Biochemist: The target is a DNA-binding MarR family transcriptional regulator from an alphaproteobacterium, and the surface in question is awkward. Prolines, a methionine and a tyrosine offer greasy footing, but glutamates, glutamines and arginines are scattered among them. A binder has to cover the first group without leaving the second unsatisfied.
The target sequence is: MYRFSNSLPYLLARLGVRMGDLFVRVIRHEKLTLPMYRVLAALSEQGHPLRLGEIAELTSADVSTLSRIVAEMSRAGLLTRDRPENDQRSLQVALTPDGAELAARLMPIAQYYEEVATGAMSAKEAAELKRVLVELYKNLDRLEHEVEAGLIEVPAAKAPKAMREPEVDAKSDAKGSAGRRRKIPRK
The starting binder, two long helices joined by a serine-rich loop, is: ESLAESYKESYLSQLKNQDKWVKEKLSSSSSSSSSESILEYYKKFRKVIKKSFKKYYKALKELDKRAQ

Backbone model:
Amino acid sequence: MYRFSNSLPYLLARLGVRMGDLFVRVIRHEKLTLPMYRVLAALSEQGHPLRLGEIAELTSADVSTLSRIVAEMSRAGLLTRDRPENDQRSLQVALTPDGAELAARLMPIAQYYEEVATGAMSAKEAAELKRVLVELYKNLDRLEHEVEAGLIEVPAAKAPKAMREPEVDAKSDAKGSAGRRRKIPRK
Amino acid sequence: ESLAESYKESYLSQLKNQDKWVKEKLSSSSSSSSSESILEYYKKFRKVIKKSFKKYYKALKELDKRAQ
Repeated sequence: MYRFSNSLPYLLARLGVRMGDLFVRVIRHEKLTLPMYRVLAALSEQGHPLRLGEIAELTSADVSTLSRIVAEMSRAGLLTRDRPENDQRSLQVALTPDGAELAARLMPIAQYYEEVATGAMSAKEAAELKRVLVELYKNLDRLEHEVEAGLIEVPAAKAPKAMREPEVDAKSDAKGSAGRRRKIPRK
Repeated sequence: ESLAESYKESYLSQLKNQDKWVKEKLSSSSSSSSSESILEYYKKFRKVIKKSFKKYYKALKELDKRAQ
């Protein structure tokens, strides 16, 4: 039975917010926000310069927001930017030595947080959890396709039976042009 | 899973990603100045992550001992 408080979006969002809040308490001492940390982590993990669009994919962030964050981090001496054209998606971003050192200091703390969160899970169980999460994420490609194709619609609210004629007031007995909508496909 | 071993795996993965990137960039490079820039970034970044690994791996090994 589906319940909101046991749904995947609810459980995942609450976990992410809580772990993020706990991590912010550490990284704010380095004058970092959580989005800044994610940029550092992405660049550190890949080990080479990345285009802004590649960082956006790795961090699930929009490019305009990342452009602002990367500019701030560059002013702080954590990374460099190279823009071969006047296109934000072609912007190349690389860690400075200071940025790389900071990432190296923070990553073990992030690893520890994850170790605590997985608690009594075996290494095999923790790996399986991550594999399942990755699979769930990939399954959203089909859902995204259905949404983009207009296949998911909210059923229309039914107007009271006595209101069929032109709608002249939001609180009146009038009804605007009748719309017909498909039912939302369900499990 | 120990913290030190997880950190070591991350370190080795960084080295592998970097090696792959350098190989790809050098094989597609058409000029020696481009190759020099790639190698300079590679050398600088690798030096930083190796230094950090030596320092923090030792610290994590000590933490793992206390957890026993």

Structural biologist: One caution first: the structures and the binding outcomes here are all computed, and however plausible they look, none has been measured. The starting complex also has no pose trustworthy enough to assign contacts, so the first changes have to be judged without a "before" picture.

Biochemist: I'm planning to introduce Ser52Ala, midway along the binder's second helix. What happens to binding?

Structural biologist: Binding is predicted to stay put, so the working design remains the starting one. In the candidate's model, Ala52 makes only marginal contact with the target's Ala104. Both side chains are small, which probably explains why losing the hydroxyl matters so little.

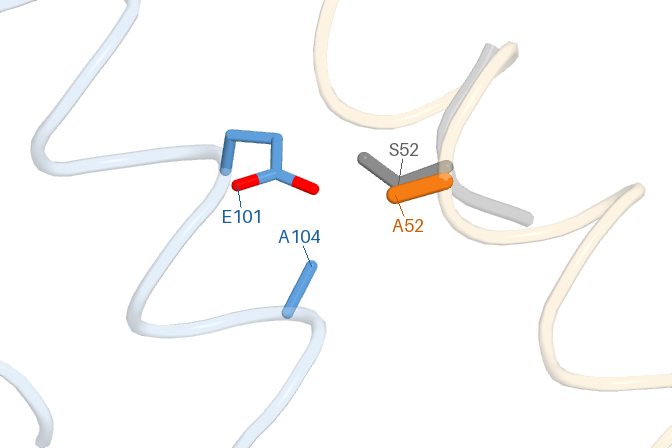
Close-up of Ser52Ala, with the old side chain in gray, the new one in orange and the target's Glu101 and Ala104 in blue. Each close-up shows one of several predicted models, with close polar atoms joined by dashes; the text goes by what most predictions agree on, which may be fewer bonds.

Biochemist: Next is Val48Met, one turn earlier in the same helix. Valine's own contacts can't be read. Which better describes this candidate: a stronger binder than the working design, or a weaker one?

Structural biologist: A weaker one, by prediction, so Val48 stays. Met48 has no reliable placement either, so the contacts don't explain the loss. All that is certain is that methionine is longer and more flexible than valine.

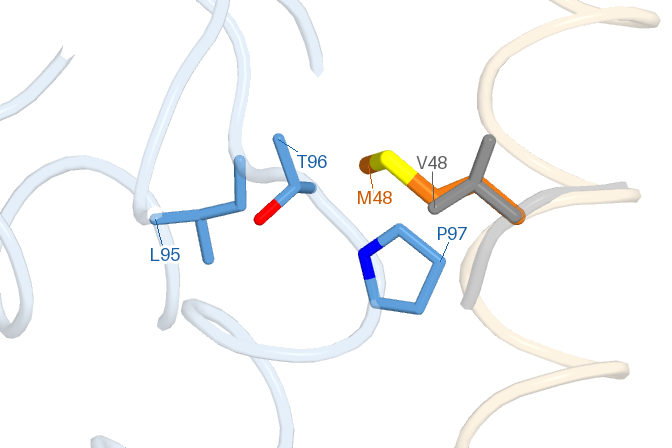
Close-up of Val48Met, the old binder laid onto the new pose, with the target's Leu95, Thr96 and Pro97.

Biochemist: Take the same valine to an aromatic, then: Val48Phe. Could that boost the binder's avidity for the target?

Structural biologist: No, the change is predicted to reduce binding, and valine is kept again. Phe48 can't be placed with confidence, so there is no contact to blame. Phenylalanine is also bulkier than valine, so excess size is a possible cause, though only a guess.

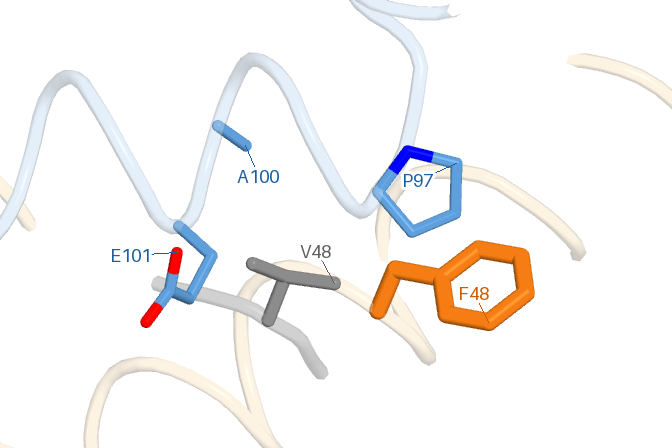
Close-up of Val48Phe, with the target's Pro97, Ala100 and Glu101.

Biochemist: Val48Leu is a gentler step, adding a single carbon. Is it likely to make the binder stickier toward the target?

Structural biologist: No, it is predicted to be less sticky, and the working design is still the starting one. Leu48 also lacks a dependable pose. Still, methionine, phenylalanine and leucine are all larger than valine, and all three are predicted to weaken binding. The simplest inference is that this position has little room to spare.

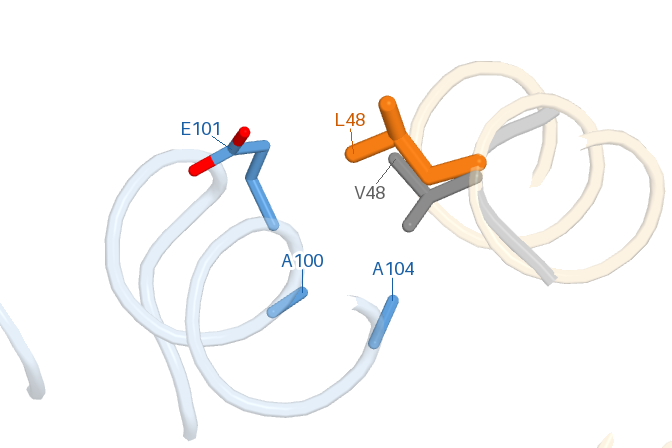
Close-up of Val48Leu, the old binder laid onto the new pose, with the target's Ala100, Glu101 and Ala104.

Biochemist: Now Phe45Met, a turn before Val48. The phenylalanine's contacts are as unreadable as the others. What happens to binding?

Structural biologist: Binding is predicted to increase, and by a large margin. Met45 joins the working design. The pose is now clear enough to read, and it shows Met45 lying against the target's Thr96 and Pro97. A flexible, unbranched side chain may fit there more easily than a rigid ring, though with no clear view of Phe45 that remains an inference.

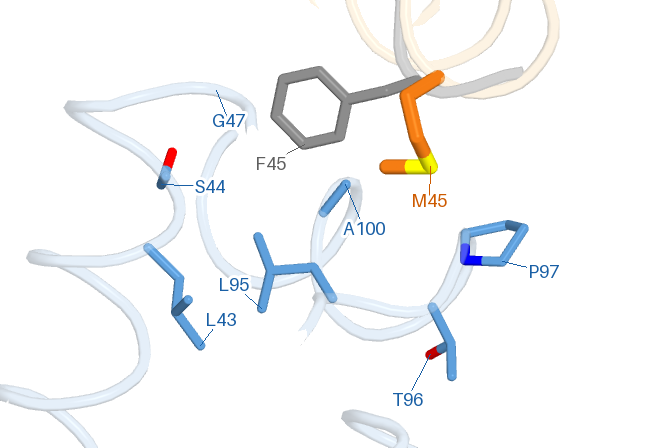
Close-up of Phe45Met, with the target's Leu43, Ser44, Gly47, Leu95, Thr96, Pro97 and Ala100.

Biochemist: With contacts to read, consider Tyr7Thr, early in the first helix. Tyr7's side chain hydrogen-bonds to the backbone of the target's Ala104 and covers Met107 and Pro108, while its own backbone hydrogen-bonds to Gln111. Is the candidate a stronger binder than the working design, or a weaker one?

Structural biologist: A far weaker one, according to the prediction, so Tyr7 stays. Thr7 has no confident placement at all. Threonine has a hydroxyl but no ring, so it probably can't cover the methionine and proline as tyrosine does.

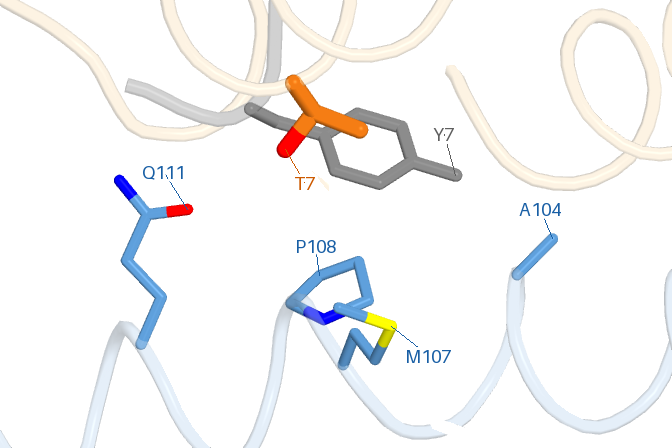
Close-up of Tyr7Thr, with the target's Ala104, Met107, Pro108 and Gln111.

Biochemist: Back to position 45, with Met45Gln. The length is similar, but an amide replaces the greasy end that rests on Thr96 and Pro97. Could it boost avidity?

Structural biologist: No, it is predicted to reduce binding, and severely. Met45 is retained. Gln45 does find a hydrogen bond to the backbone of the target's Leu95, and the binder's Tyr41 newly touches His48. In exchange, the contacts with Thr96 and Pro97 disappear, and so does Tyr7's contact with Met107. The new polar contact apparently doesn't repay the loss of a nonpolar side chain here.

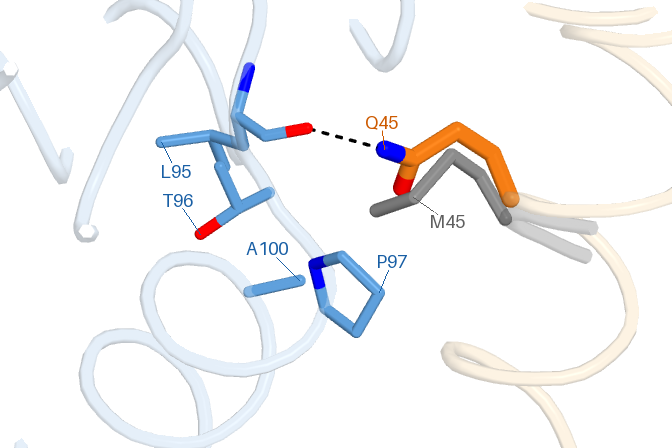
Close-up of Met45Gln, with the target's Leu95, Thr96, Pro97 and Ala100.

Biochemist: Ser10Arg puts a long, charged side chain one turn after Tyr7. Ser10 currently hydrogen-bonds to the target's Gln111. Is the binder likely to become stickier?

Structural biologist: No, the prediction is a less sticky binder, so Ser10 remains. Arg10 keeps a hydrogen bond to Gln111, and the binder's Ser6 gains one too. But Tyr7 loses its hydrogen bond to Ala104's backbone and its contacts with Met107 and Pro108. The bulk of arginine may be disturbing its neighbor, which would make this a poor trade.

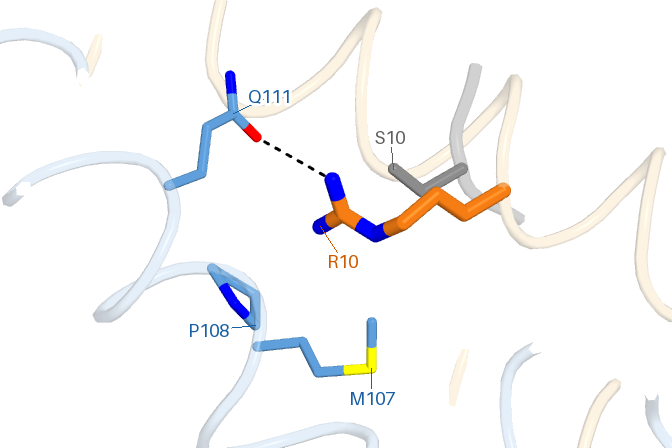
Close-up of Ser10Arg, with the target's Met107, Pro108 and Gln111.

Biochemist: I'm planning to introduce Leu60Ser, toward the end of the second helix. It replaces a greasy side chain that sits on the target's Pro108 with a small polar one. What happens to binding?

Structural biologist: Binding is predicted to increase, clearly though not as dramatically as with Phe45Met. The working design now carries Met45 and Ser60. Ser60 still touches Pro108, and the binder's Leu63 now reaches both Pro108 and Tyr112. Lys55 also forms a salt bridge with the target's Glu101. A smaller residue at 60 may simply leave more room for Leu63.

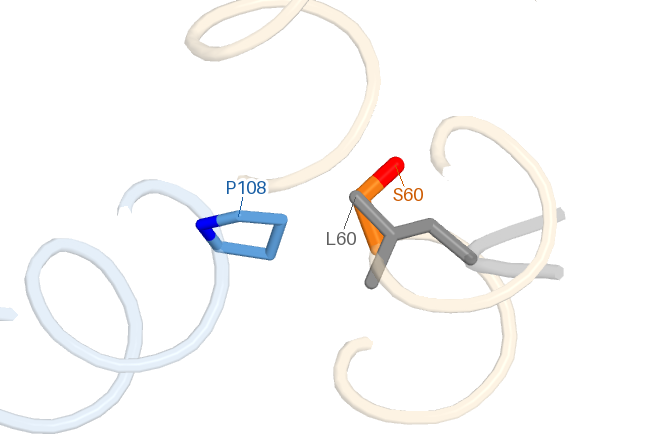
Close-up of Leu60Ser, with the target's Pro108.

Biochemist: Trp21Tyr swaps one aromatic for another in the later part of the first helix. Trp21 rests on the target's His48 and Pro49. Is this candidate stronger than the working design, or weaker?

Structural biologist: Much weaker, as predicted, and Trp21 is kept. Tyr21 has no confident position in the model. Tyrosine's ring system is smaller than tryptophan's, so it probably offers less surface to the histidine and proline.

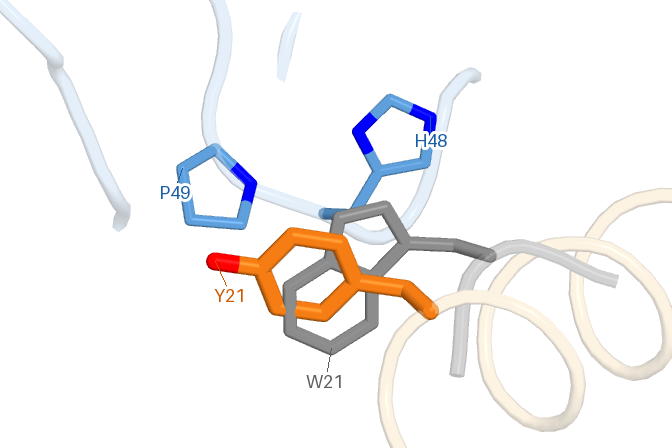
Close-up of Trp21Tyr, with the target's His48 and Pro49.

Biochemist: One turn before that tryptophan is Asn17. Its side chain hydrogen-bonds to the backbone of the target's Glu45 and lies against Gln46. Could Asn17Thr boost avidity?

Structural biologist: No, it is predicted to reduce binding, so Asn17 stays. Thr17 hydrogen-bonds to the backbone of Gln46 instead, while the bond to Glu45 and the packing against Gln46 are both gone. Threonine has no amide, so it probably can't reproduce asparagine's pairing of a hydrogen bond with close packing.

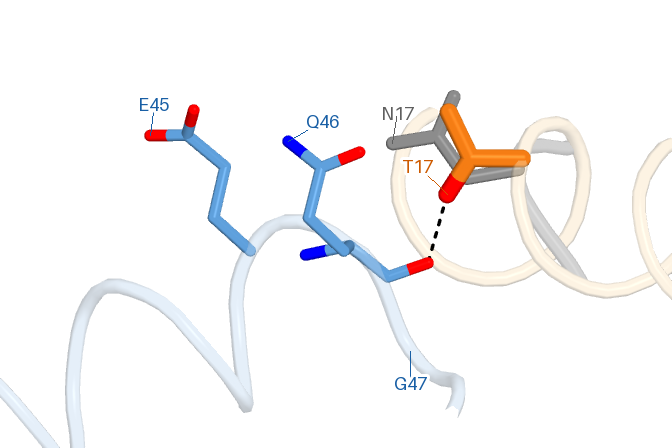
Close-up of Asn17Thr, with the target's Glu45, Gln46 and Gly47.

Biochemist: Leu63Ala trims the leucine that touches Pro108 and Tyr112. Is it likely to make the binder stickier?

Structural biologist: No, it is predicted to be far less sticky, and Leu63 is retained. Ala63 has no confident contact with the target. Alanine is probably too small to fill the space between the binder and those two residues.

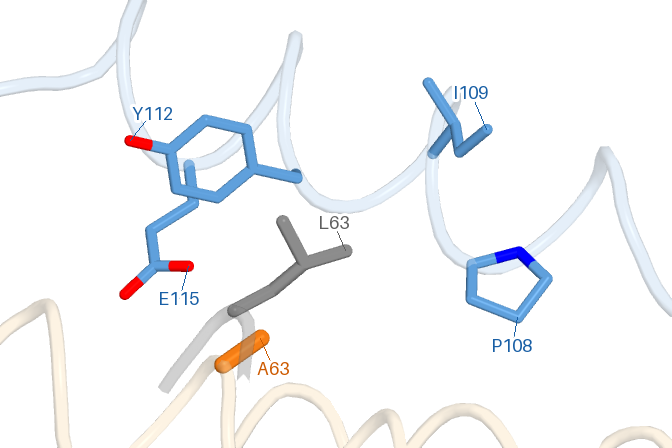
Close-up of Leu63Ala, with the target's Pro108, Ile109, Tyr112 and Glu115.

Biochemist: Leu3Ile, near the start of the first helix, only moves a branch point. Leu3 lies against the target's Gln111, Tyr112 and Glu115. What happens to binding?

Structural biologist: Binding is predicted to increase, again by a clear margin. Ile3 joins Met45 and Ser60 in the working design. Yet Ile3 touches the same three residues as Leu3, so the contacts don't account for the gain. A better match of shape is possible, but nothing in the model demonstrates it.

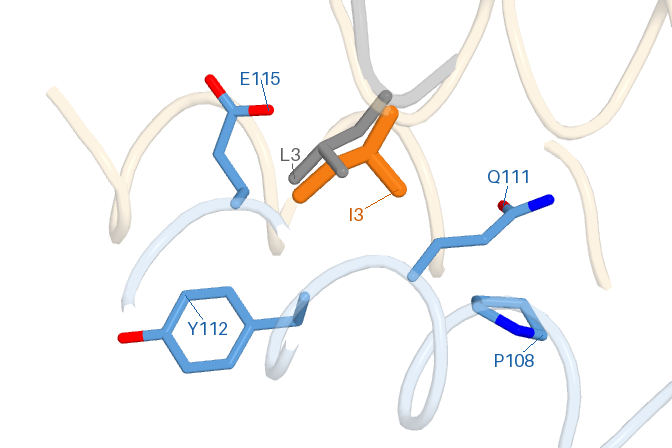
Close-up of Leu3Ile, with the target's Pro108, Gln111, Tyr112 and Glu115.

Biochemist: Since the background has changed, Trp21Tyr deserves a second look. Trp21 still sits on His48 and Pro49. Does the change now give a stronger binder or a weaker one?

Structural biologist: A weaker one, the prediction says, though the drop is less severe than before. Trp21 stays. This time Tyr21 does hold on to His48 and Pro49, but the binder's Asn17 loses its contact with Gln46. Lys25 also no longer sits close to the target's like-charged Arg51, a relief that evidently doesn't make up the difference. Tyrosine's smaller aromatic surface remains the likeliest reason.

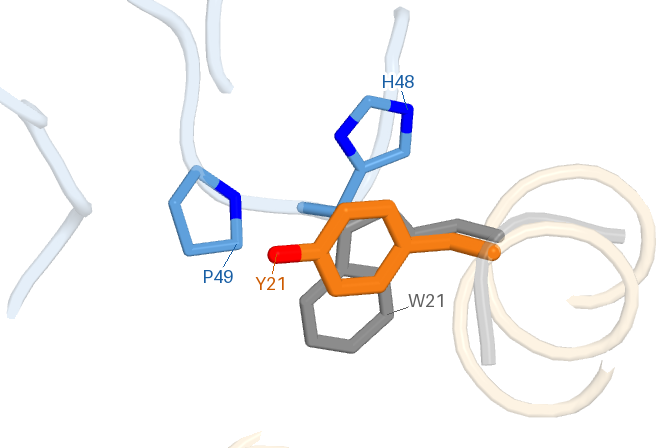
Close-up of Trp21Tyr in the later working design, with the target's His48 and Pro49.

Biochemist: Ala67Leu adds bulk almost at the end of the second helix, where Ala67 touches Tyr112. Could it boost avidity?

Structural biologist: No, binding is predicted to stay level, so Ala67 is kept. Leu67 touches Tyr112 and also reaches Glu115, and the Lys25 and Arg51 closeness is again relieved. A nonpolar side chain probably gains little from meeting a charged glutamate.

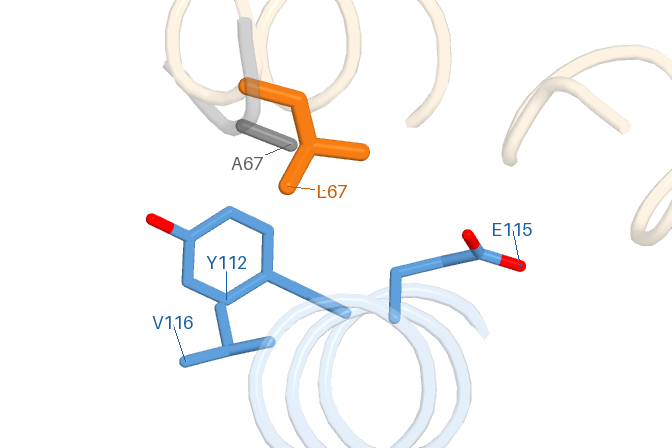
Close-up of Ala67Leu, with the target's Tyr112, Glu115 and Val116.

Biochemist: So which design stands at the end?

Structural biologist: The one carrying Leu3Ile, Phe45Met and Leu60Ser, which is predicted to bind far better than the starting design and has a confident computed interface.
The final sequence is: ESIAESYKESYLSQLKNQDKWVKEKLSSSSSSSSSESILEYYKKMRKVIKKSFKKYYKASKELDKRAQ

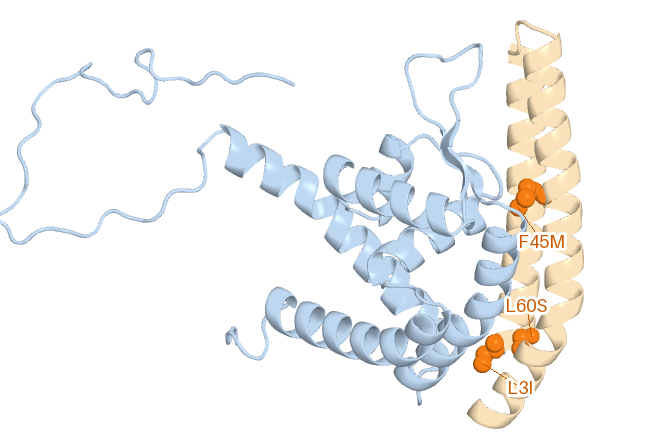
The whole final complex, target in pale blue and binder in pale orange, with the side chains that differ from the start shown as orange spheres.

Biochemist: What does this target want from a binder?

Structural biologist: The predictions favor nonpolar and aromatic side chains over the greasy patches. Around Met107, Pro108 and Tyr112, they favor tyrosine at 7 and leucine at 63; threonine at 7 and alanine at 63 look too small. Over His48 and Pro49, tryptophan at 21 is preferred to tyrosine in both backgrounds. Against Thr96 and Pro97, methionine at 45 is favored over both phenylalanine and glutamine.

Biochemist: And where does size become a liability?

Structural biologist: At 48, valine is favored over three larger side chains, and in the final model it touches Pro97. At 60, serine is favored over leucine beside Pro108. At 3, isoleucine is favored over leucine for reasons the contacts don't reveal. Positions 52 and 67 look tolerant of the single changes tried there.

Biochemist: That leaves the polar rim.

Structural biologist: There, modest side chains that can hydrogen-bond are the better bet. Asn17 serves Glu45 and Gln46, and Ser10 serves Gln111, where arginine is predicted to cost more than it brings. In the final model, Gln14 bonds with Ser44, Gln18 with Gly47's backbone and Tyr56 with Glu101, although no change tests those three. What to avoid, on these predictions, is trading greasy contact for a lone hydrogen bond at 45, shrinking the anchors at 7, 21 and 63, or crowding 10 and 48. Lys25 near Arg51 remains a blemish, but no change at 25 shows whether fixing it would help.